# Minibinder design review: Chloroflexota nucleoside 2-deoxyribosyltransferase

The target is nucleoside 2-deoxyribosyltransferase from Chloroflexota.

Target sequence: MSRIYIAGPLFNTHERWYLERIAEALEGAGHTTFLPHRDAGLVDFTAPGAQARIFRDDIAALDACDRCVALLTGADQDSGTSAELGYMFARGVPCFGLSDDFRYLNNMIWGICGEGGRIAKDIPGLLELLRMDAGDAG

Starting binder: SRVIKQIKRAFEKEAEKLKEGQYMEIEEDPLRDNVLFVDLGGLEILVYVTEDGDKVTANVMVNGQPSPDILEVARRLMKEIKRIIAQN

Backbone model:
Amino acid sequence: MSRIYIAGPLFNTHERWYLERIAEALEGAGHTTFLPHRDAGLVDFTAPGAQARIFRDDIAALDACDRCVALLTGADQDSGTSAELGYMFARGVPCFGLSDDFRYLNNMIWGICGEGGRIAKDIPGLLELLRMDAGDAG
Amino acid sequence: SRVIKQIKRAFEKEAEKLKEGQYMEIEEDPLRDNVLFVDLGGLEILVYVTEDGDKVTANVMVNGQPSPDILEVARRLMKEIKRIIAQN
């Protein structure tokens, strides 16, 4: 069991839908998840100091997770997702990617995700990689 | 959802007050009834409403760097979200 930060682009319908399917699958497998558009809370982004407060909250959410799963579909990876992966990699947190065609994957992101070894093409593959990384029957 | 439709109507009223050259596009998510997406002059705003029993909460995510004029409109939108959530 682990607590997984789910990173991905939130501002189109199909990626939001897929992110929610990923969260459901991870929780069905016994993990807990943080999904930003579901879990971040109401912060008035127009208030004085809001940017700094949102940043600190985002860092706190990342710090509370022991794994990162990133949705990496498409030719250009989302910049927020990429920044979160870099942060989690620097913390030594295992980072996993979900990508349907890694030929277009940024080399830094490929490297962060286990030099390709933690990149799956679909949710069943992602669950298998997470199971293998846990490694230890307990 | 009922709350998302209330928020959408309030945002549509704010859209009627926009200055020349400003725009606001408001869309309900076609796959989820608890999500509203807004493109306010390039500032992307996502409103995600959770109803748990008699408790209503909202999450708001943003992407983009608003100009001061856009930020003033965004403040009015946030005020409407807070008002509607408090009423439900």
């Amino acid at each position: 069991m682990s607590r997984i930060y789910i990173a991905g682009p939130l501002f189109n319908t199909h990626e939001r839908w897929y992110l929610e399917r990923i969260a459901e699958a991870l929780e069905g497998a016994g993990h807990t998840t943080f999904l930003p558009h579901r879990d971040a809370g109401l912060v008035d982004f127009t208030a004085p100091g809001a940017q700094a407060r949102i940043f600190r909250d985002d860092i706190a959410a990342l710090d509370a997770c022991d794994r990162c799963v990133a949705l990496l579909t498409g030719a250009d990876q989302d910049s927020g997702t990429s920044a979160e992966l870099g942060y989690m990699f620097a913390r030594g947190v295992p980072c996993f990617g979900l990508s349907d065609d890694f030929r277009y994957l940024n080399n830094m992101i490929w490297g962060i995700c286990g030099e390709g070894g933690r990149i799956a093409k679909d949710i069943p593959g992602l669950l298998e990689l997470l199971r293998m990384d846990a490694g230890d029957a307990g | 959802s009922r709350v998302i439709k209330q928020i959408k109507r309030a945002f549509e009223k704010e859209a009627e007050k926009l200055k020349e050259g400003q725009y606001m596009e408001i869309e309900e998510d076609p796959l989820r009834d608890n999500v509203l997406f807004v493109d306010l002059g390039g500032l992307e705003i996502l409103v995600y409403v959770t109803e748990d029993g008699d408790k209503v909460t909202a999450n708001v995510m943003v992407n983009g760097q608003p100009s001061p004029d856009i930020l003033e409109v965004a403040r009015r939108l946030m005020k409407e979200i807070k008002r509607i959530i408090a009423q439900n």

All structures and binding effects here are computed predictions that only experiments could confirm.

## Step 1: N59S

The binder's Asn59, on strand 4, lies against target Gly41 and hydrogen-bonds to the backbone of that residue, His37 and Arg38. Shortening it to serine is predicted to be helpful, and this design becomes the current lead.

Serine gives up the His37 bond but keeps the others, while binder Val60 gains a backbone-to-backbone hydrogen bond with target Gly41. The smaller side chain probably lets the strand settle closer to the target loop.

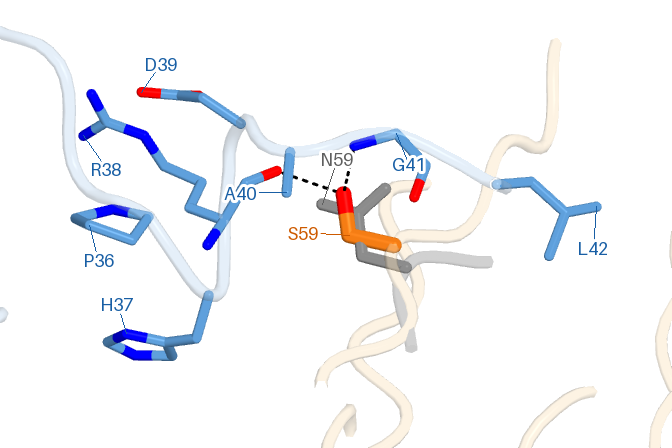
N59S beside target residues Pro36 to Leu42, with the old side chain gray, the new one orange and the target blue. The close-ups each come from a single predicted structure, whose polar contacts are dashed; the text goes by what most predictions agree on, which may be fewer bonds.

## Step 2: A74M

Ala74, on binder helix 2, touches Phe45 in a target loop. Methionine here is predicted to be very harmful, so the current lead stands.

Met74 still reaches the ring, but binder Leu43 and Ile45 lose it, and binder Met78 shifts from target Asp44 toward Leu42. The longer side chain seems to take up room that Phe45 needs to sit among the binder's hydrophobic residues.

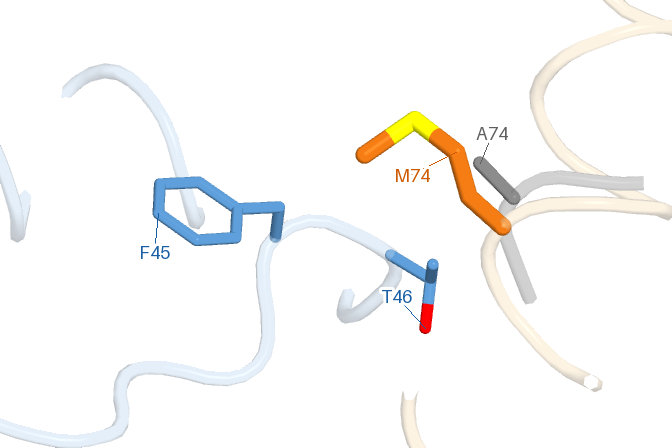
A74M with target Phe45 and Thr46.

## Step 3: T50K/Q65P

Binder Thr50, on strand 3, has no lasting contact with the target, while the loop residue Gln65 hydrogen-bonds to target Gln51. The pair of edits is predicted to be helpful, and both are carried forward.

Lys50 also finds no regular partner. Pro65 rests against target Gln51 without the hydrogen bond, and the neighbouring binder Pro66 now meets target Phe45. Proline may stiffen the loop in a useful shape, though neither edit is tested alone.

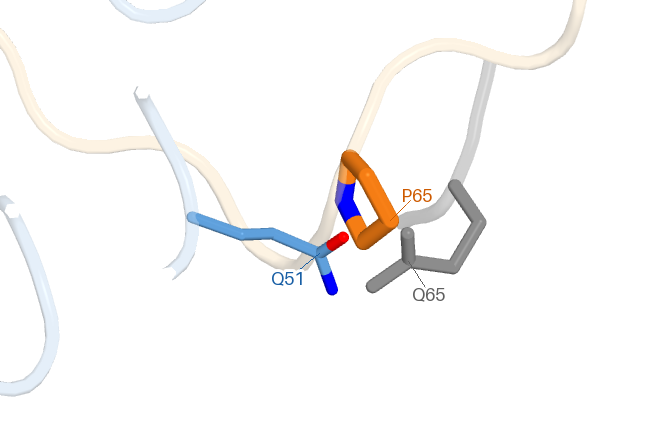
Q65P next to target Gln51.

## Step 4: V62S

Val62, on binder strand 4, is one of the side chains around target Phe45. Serine is predicted to be harmless but offers no gain, and valine stays.

Ser62 still touches the ring. Binder Met61 picks up target Ala40, and binder Arg75 bonds to the backbone of target Thr46. These additions may offset the lost hydrophobic surface, or position 62 may simply be undemanding.

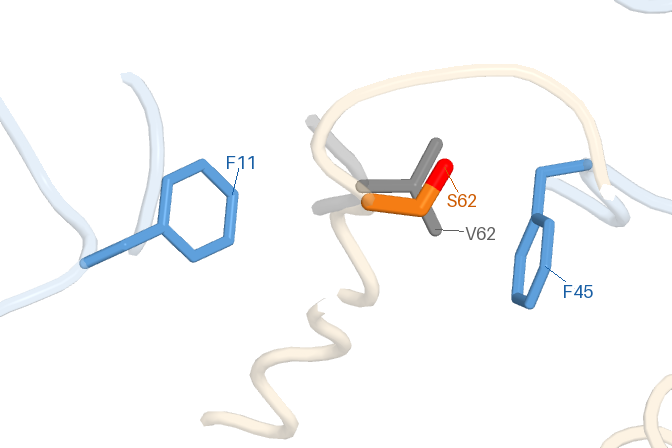
V62S with target Phe11 and Phe45.

## Step 5: L46N/I81T

Binder Leu46, on strand 3, sits against target Arg16 and His37, whereas Ile81 on helix 2 only grazes target Leu42. Making both polar is predicted to be harmful, and neither edit is kept.

Asn46 merely brushes target Leu10, Arg16 and His37. Thr81 remains peripheral, and binder Lys82 gains contact with target Leu42. Looser packing at 46 is a plausible cause, but threonine could also weaken the binder's helix.

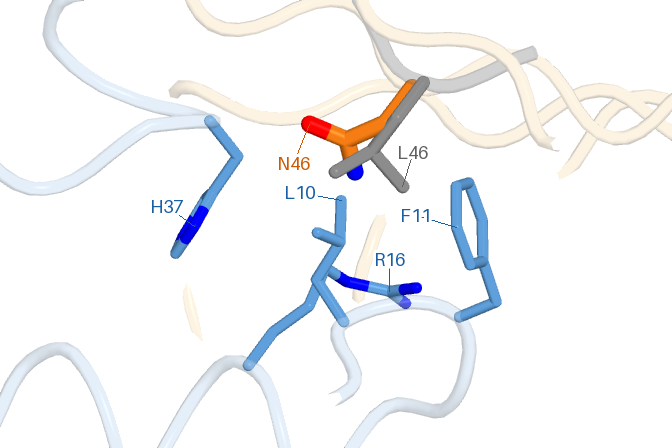
L46N among target Leu10, Phe11, Arg16 and His37.

## Step 6: L31V/Y48N

The binder's loop residue Leu31 covers Thr13 and Trp17 on a target helix, and its strand 3 residue Tyr48 lies along target His37 and Arg38. The predicted effect of shrinking both is harmful, leaving the current lead in place.

Val31 retains only Trp17, and Asn48 only His37. Reduced coverage probably explains the decline, although this step cannot say which loss matters more.

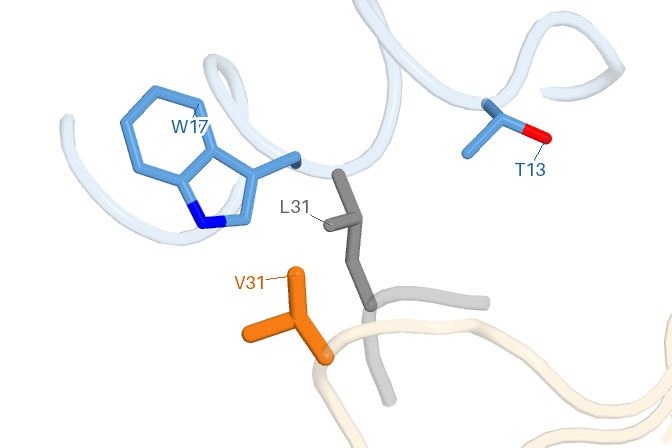
L31V facing target Thr13 and Trp17.

## Step 7: V62P/K82F

Binder Val62 touches target Phe45, and Lys82 on helix 2 forms a salt bridge with target Asp44. Together these edits are predicted to be harmless, with no advantage that would displace the current lead.

Pro62 keeps the Phe45 contact. Phe82 cannot form the salt bridge but lies against target Leu42 and Asp44, while binder Ile85 gains Leu42 and binder Leu46 gains target Leu10. Added nonpolar contact may compensate for the missing charge pair.

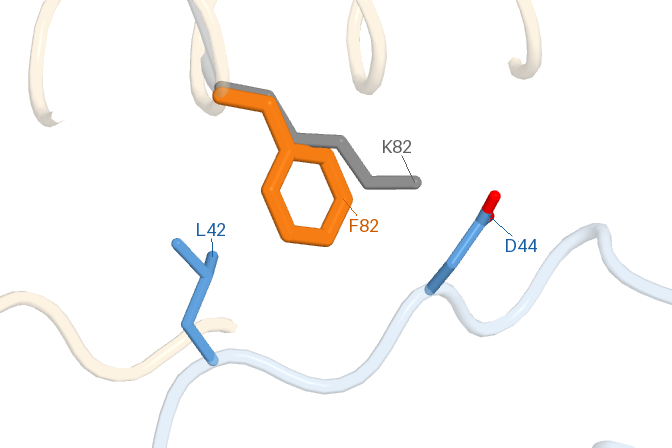
K82F with target Leu42 and Asp44.

## Step 8: A74G/M78Q

Both positions lie on binder helix 2: Ala74 meets target Phe45, and Met78 spans target Leu42, Asp44 and Phe45. This combination is predicted to be harmful and is dropped.

Gly74 hardly reaches the target. Gln78 bonds to the backbone of target Val43 and keeps Asp44 and Phe45, but loses Leu42. Other contacts shift too, with binder Phe37 leaving target Phe11 and binder Lys82 leaving Asp44. The surface around Phe45 becomes less hydrophobic, and glycine tends to destabilize helices; either could outweigh the new hydrogen bond.

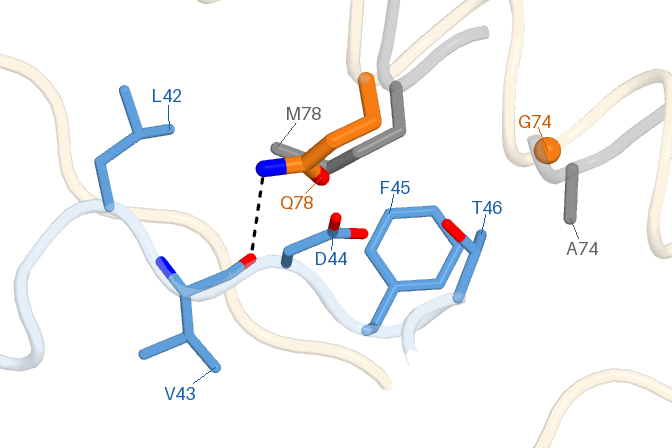
A74G/M78Q along the target loop from Leu42 to Thr46.

## Step 9: M61V

Met61 extends from binder strand 4 to target Leu10, Pro36 and His37. Valine is predicted to be helpful, giving a new current lead.

Val61 touches target Phe11 and His37, while binder Leu46 trades His37 for target Leu10. Valine's branched side chain suits a β-strand and has less flexibility to lose on binding, which may make for a neater fit alongside Leu46.

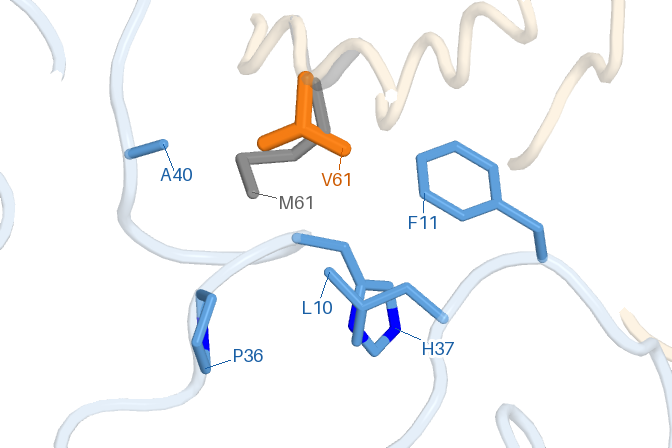
M61V with target Leu10, Phe11, Pro36, His37 and Ala40.

## Step 10: A74T/K82D

On binder helix 2, Ala74 borders target Phe45 and Lys82 pairs with target Asp44. The edited design is set aside, as the change is predicted to be severely harmful.

Thr74 still touches Phe45, but Asp82 loses the salt bridge and only skims target Leu42. Binder Ser59 also loses a hydrogen bond to the backbone of target Ala40. Aspartate may be repelled by Asp44, and threonine may crowd Phe45 or strain the helix. Their contributions cannot be separated, but every design that replaces Ala74 has fared worse.

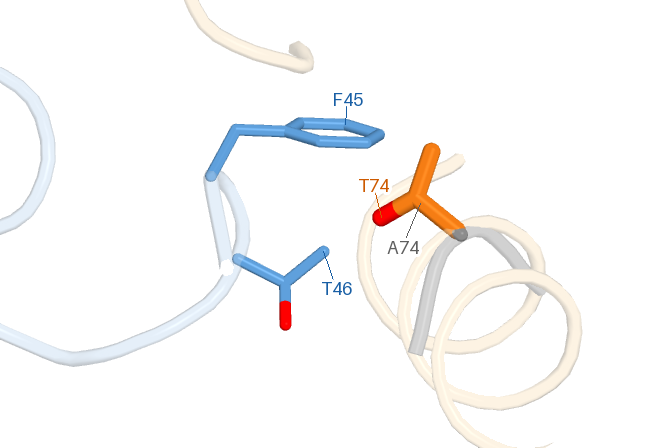
A74T beside target Phe45 and Thr46.

## Step 11: R32Y

Arg32, in a binder loop, makes a salt bridge with target Glu20 but also sits near the positive charge of target Arg21. Tyrosine is predicted to be harmless, without being an improvement, so it is not adopted.

Tyr32 lies against target Trp17 and Glu20. Aromatic contact and relief from repulsion may roughly balance the lost salt bridge.

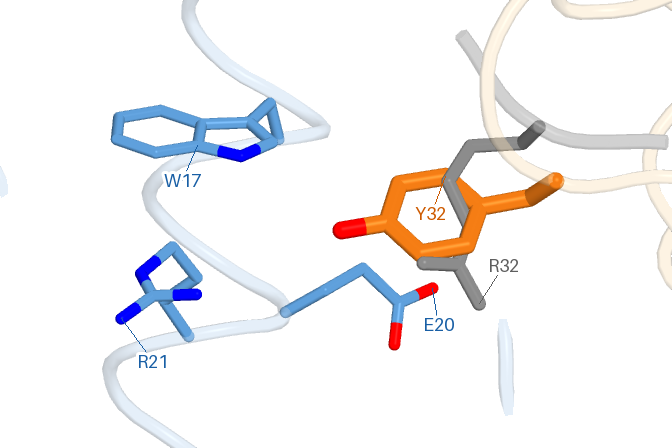
R32Y with target Trp17, Glu20 and Arg21.

## Step 12: D29Y/P66I

These edits fall in separate binder loops, where Asp29 forms a salt bridge with target Arg16 and Pro66 touches target Phe45. Jointly they are predicted to be harmful, and the current lead is unchanged.

Tyr29 gives up Arg16 to lie on target Thr13 and Trp17, bonding to the latter's backbone. Binder Pro30 and Leu31 both lose Thr13. Ile66 keeps Phe45, but binder Pro65 loses target Gln51. Both loops appear to be disturbed, so the missing salt bridge is only one candidate cause.

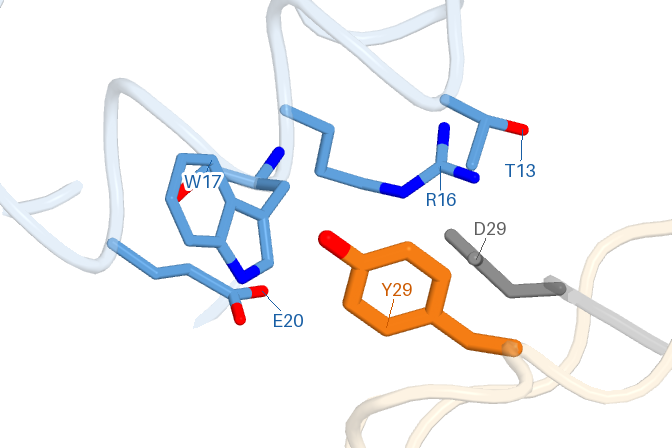
D29Y near target Thr13, Arg16, Trp17 and Glu20.

## Step 13: L31F/R32N

Binder Leu31 rests on target Thr13 and Trp17, and the adjacent Arg32 pairs with target Glu20 close to Arg21. Changing the two together is predicted to be helpful, and the result takes over as the current lead.

Phe31 extends its coverage to target His14. Asn32 hydrogen-bonds to Glu20 without bringing a positive charge near Arg21, and binder Lys50 now forms a salt bridge with target Asp39. Broader packing and better electrostatics are both plausible reasons.

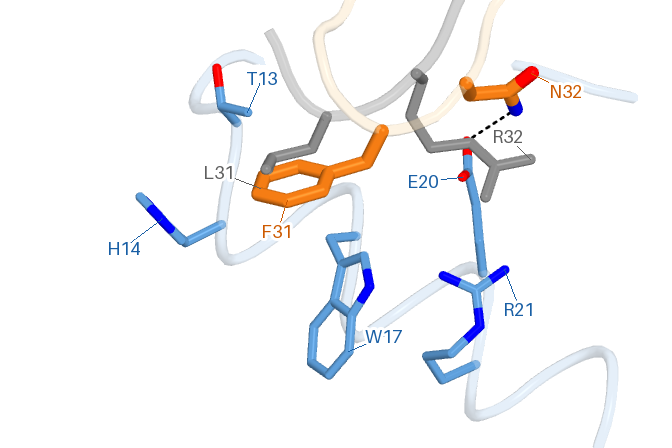
L31F/R32N against target Thr13, His14, Trp17, Glu20 and Arg21.

## Step 14: Y48D/L71A

Binder Tyr48 contacts target His37 and Arg38, while Leu71 on helix 2 contacts target Thr46. Trimming both is predicted to be harmless, though it brings no benefit and is not retained.

Asp48 keeps only Arg38, Ala71 no longer holds the target, and binder Asp29 ends up near the like charge of target Glu20. The contacts do not explain why this costs so little; perhaps neither large side chain contributes much.

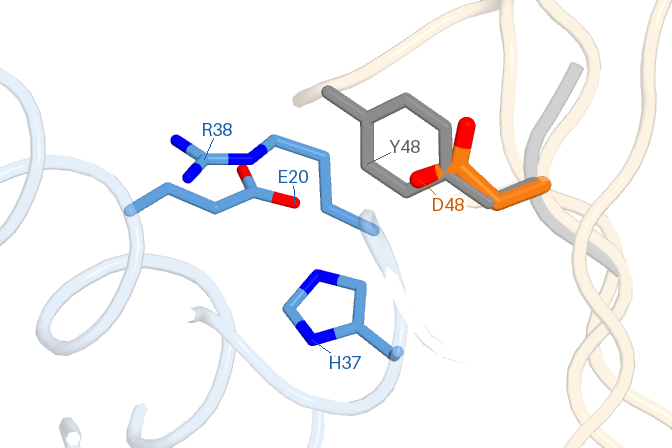
Y48D with target Glu20, His37 and Arg38.

## Step 15: F31Y

The binder's Phe31 lies across target Thr13, His14 and Trp17. Adding a hydroxyl is predicted to be harmless, leaving the design about level, and phenylalanine remains.

Tyr31 touches the same residues and gains no hydrogen bond to the target, which suggests that the hydroxyl has little to do.

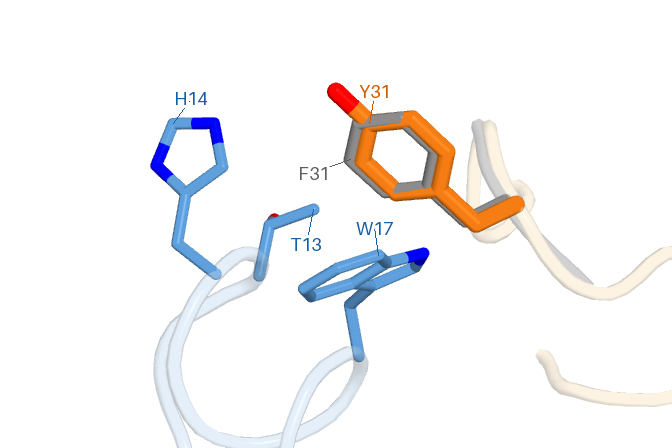
F31Y over target Thr13, His14 and Trp17.

## Step 16: L46W

Leu46, on binder strand 3, now sits among target Leu10, Phe11 and Arg16. Tryptophan here is predicted to be highly harmful and is discarded.

Trp46 keeps those neighbours and even bonds to the backbone of target Leu10, but binder Val61 loses target Phe11. The bulky ring probably disrupts the fit that Leu46 and Val61 share. Together with step 5, this points to a site suited to a medium-sized hydrophobic residue.

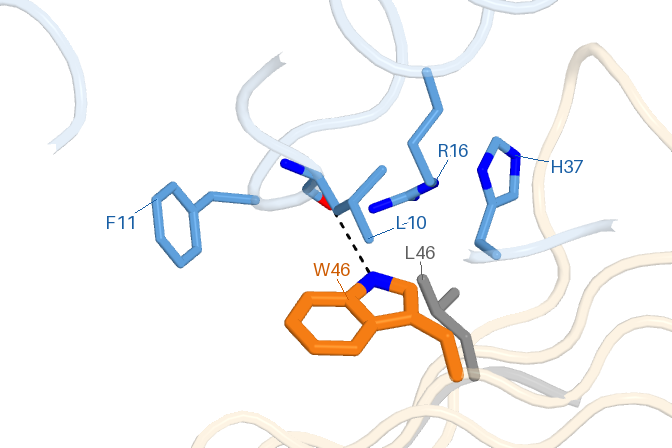
L46W among target Leu10, Phe11, Arg16 and His37.

## Step 17: F31L

This edit returns binder Phe31, which covers target Thr13, His14 and Trp17, to leucine while leaving Asn32 in place. The reversal is predicted to be harmless, with no real change either way, and the current lead keeps Phe31.

Leu31 loses His14 but holds the other residues. The ring therefore looks dispensable, suggesting that R32N supplies much of the gain in step 13. Since tyrosine at 32 also removes the charge yet gives no gain, asparagine's compact size or its hydrogen bond may matter.

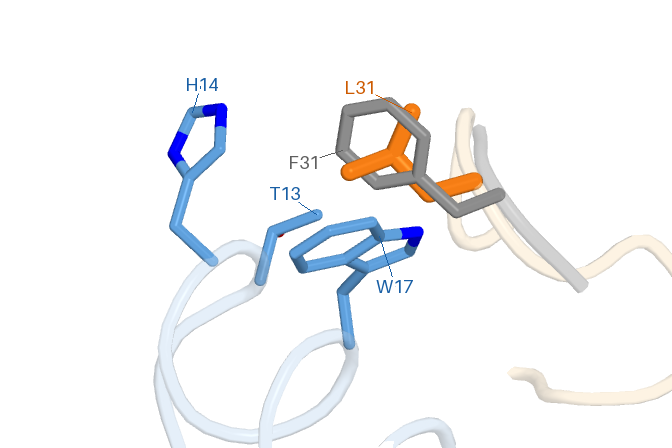
F31L with target Thr13, His14 and Trp17.

## Step 18: Y48W

Binder Tyr48 lies along target His37 and Arg38. A larger ring is predicted to be harmless but no better, so tyrosine stays.

Trp48 additionally reaches target Glu20, while binder Asp29 again comes close to that residue's negative charge. These effects may cancel, although step 14 also suggests a permissive position.

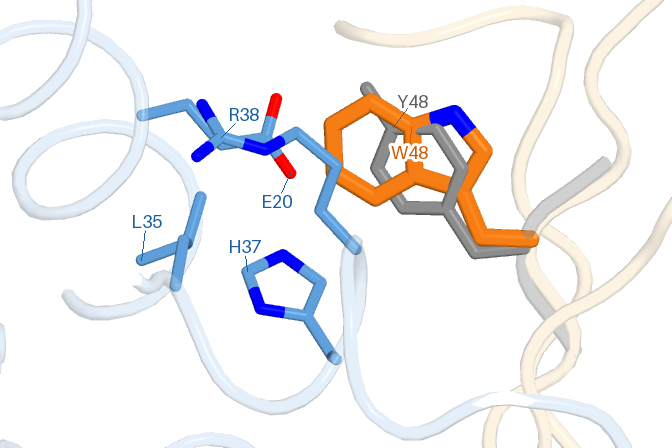
Y48W with target Glu20, Leu35, His37 and Arg38.

## The resulting design

The best design is the one from step 13, carrying L31F/R32N/T50K/N59S/M61V/Q65P. It is predicted to be far better than the starting binder, and its interface is modelled with confidence.

Final binder: SRVIKQIKRAFEKEAEKLKEGQYMEIEEDPFNDNVLFVDLGGLEILVYVKEDGDKVTASVVVNGPPSPDILEVARRLMKEIKRIIAQN

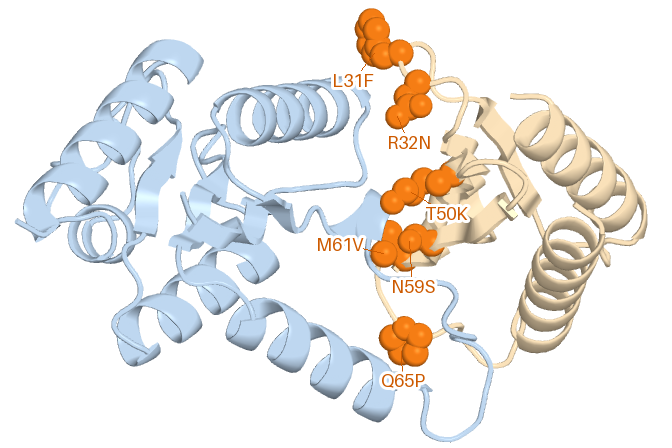
The whole final complex, with the target pale blue, the binder pale orange and the side chains that differ from the start as orange spheres.

## What this target wants from a binder

The predictions favor a close hydrophobic fit around target Phe45, supplied by binder Leu43, Ile45, Val60, Val62, Pro66, Ala74 and Met78. Keep alanine at 74: methionine alone is very harmful in the models, and glycine and threonine each appear in poorer double edits. Position 62 is more forgiving.

Along the target stretch from Arg38 to Leu42, the models favor backbone hydrogen bonds from binder residues 58 to 60, with a small serine at 59. Near target Leu10, Phe11 and His37, they favor the modest hydrophobic side chains of binder Leu46 and Val61. Avoid tryptophan at 46, and be wary of a polar residue there.

Against the target helix bearing Thr13 and Trp17, leucine, phenylalanine or tyrosine serves at binder position 31, and asparagine at 32 is the preferred partner for target Glu20. Binder Asp29, paired with target Arg16, is worth retaining, as are Lys50 and Pro65, though the evidence for each comes from double edits. At binder position 82, lysine pairs with target Asp44 and phenylalanine seems tolerable, whereas aspartate is best avoided. Binder positions 48 and 71 appear to allow variation.

Throughout, the predictions favor side chains that leave their neighbours' packing intact, and an extra hydrogen bond or a larger ring does not by itself improve a design.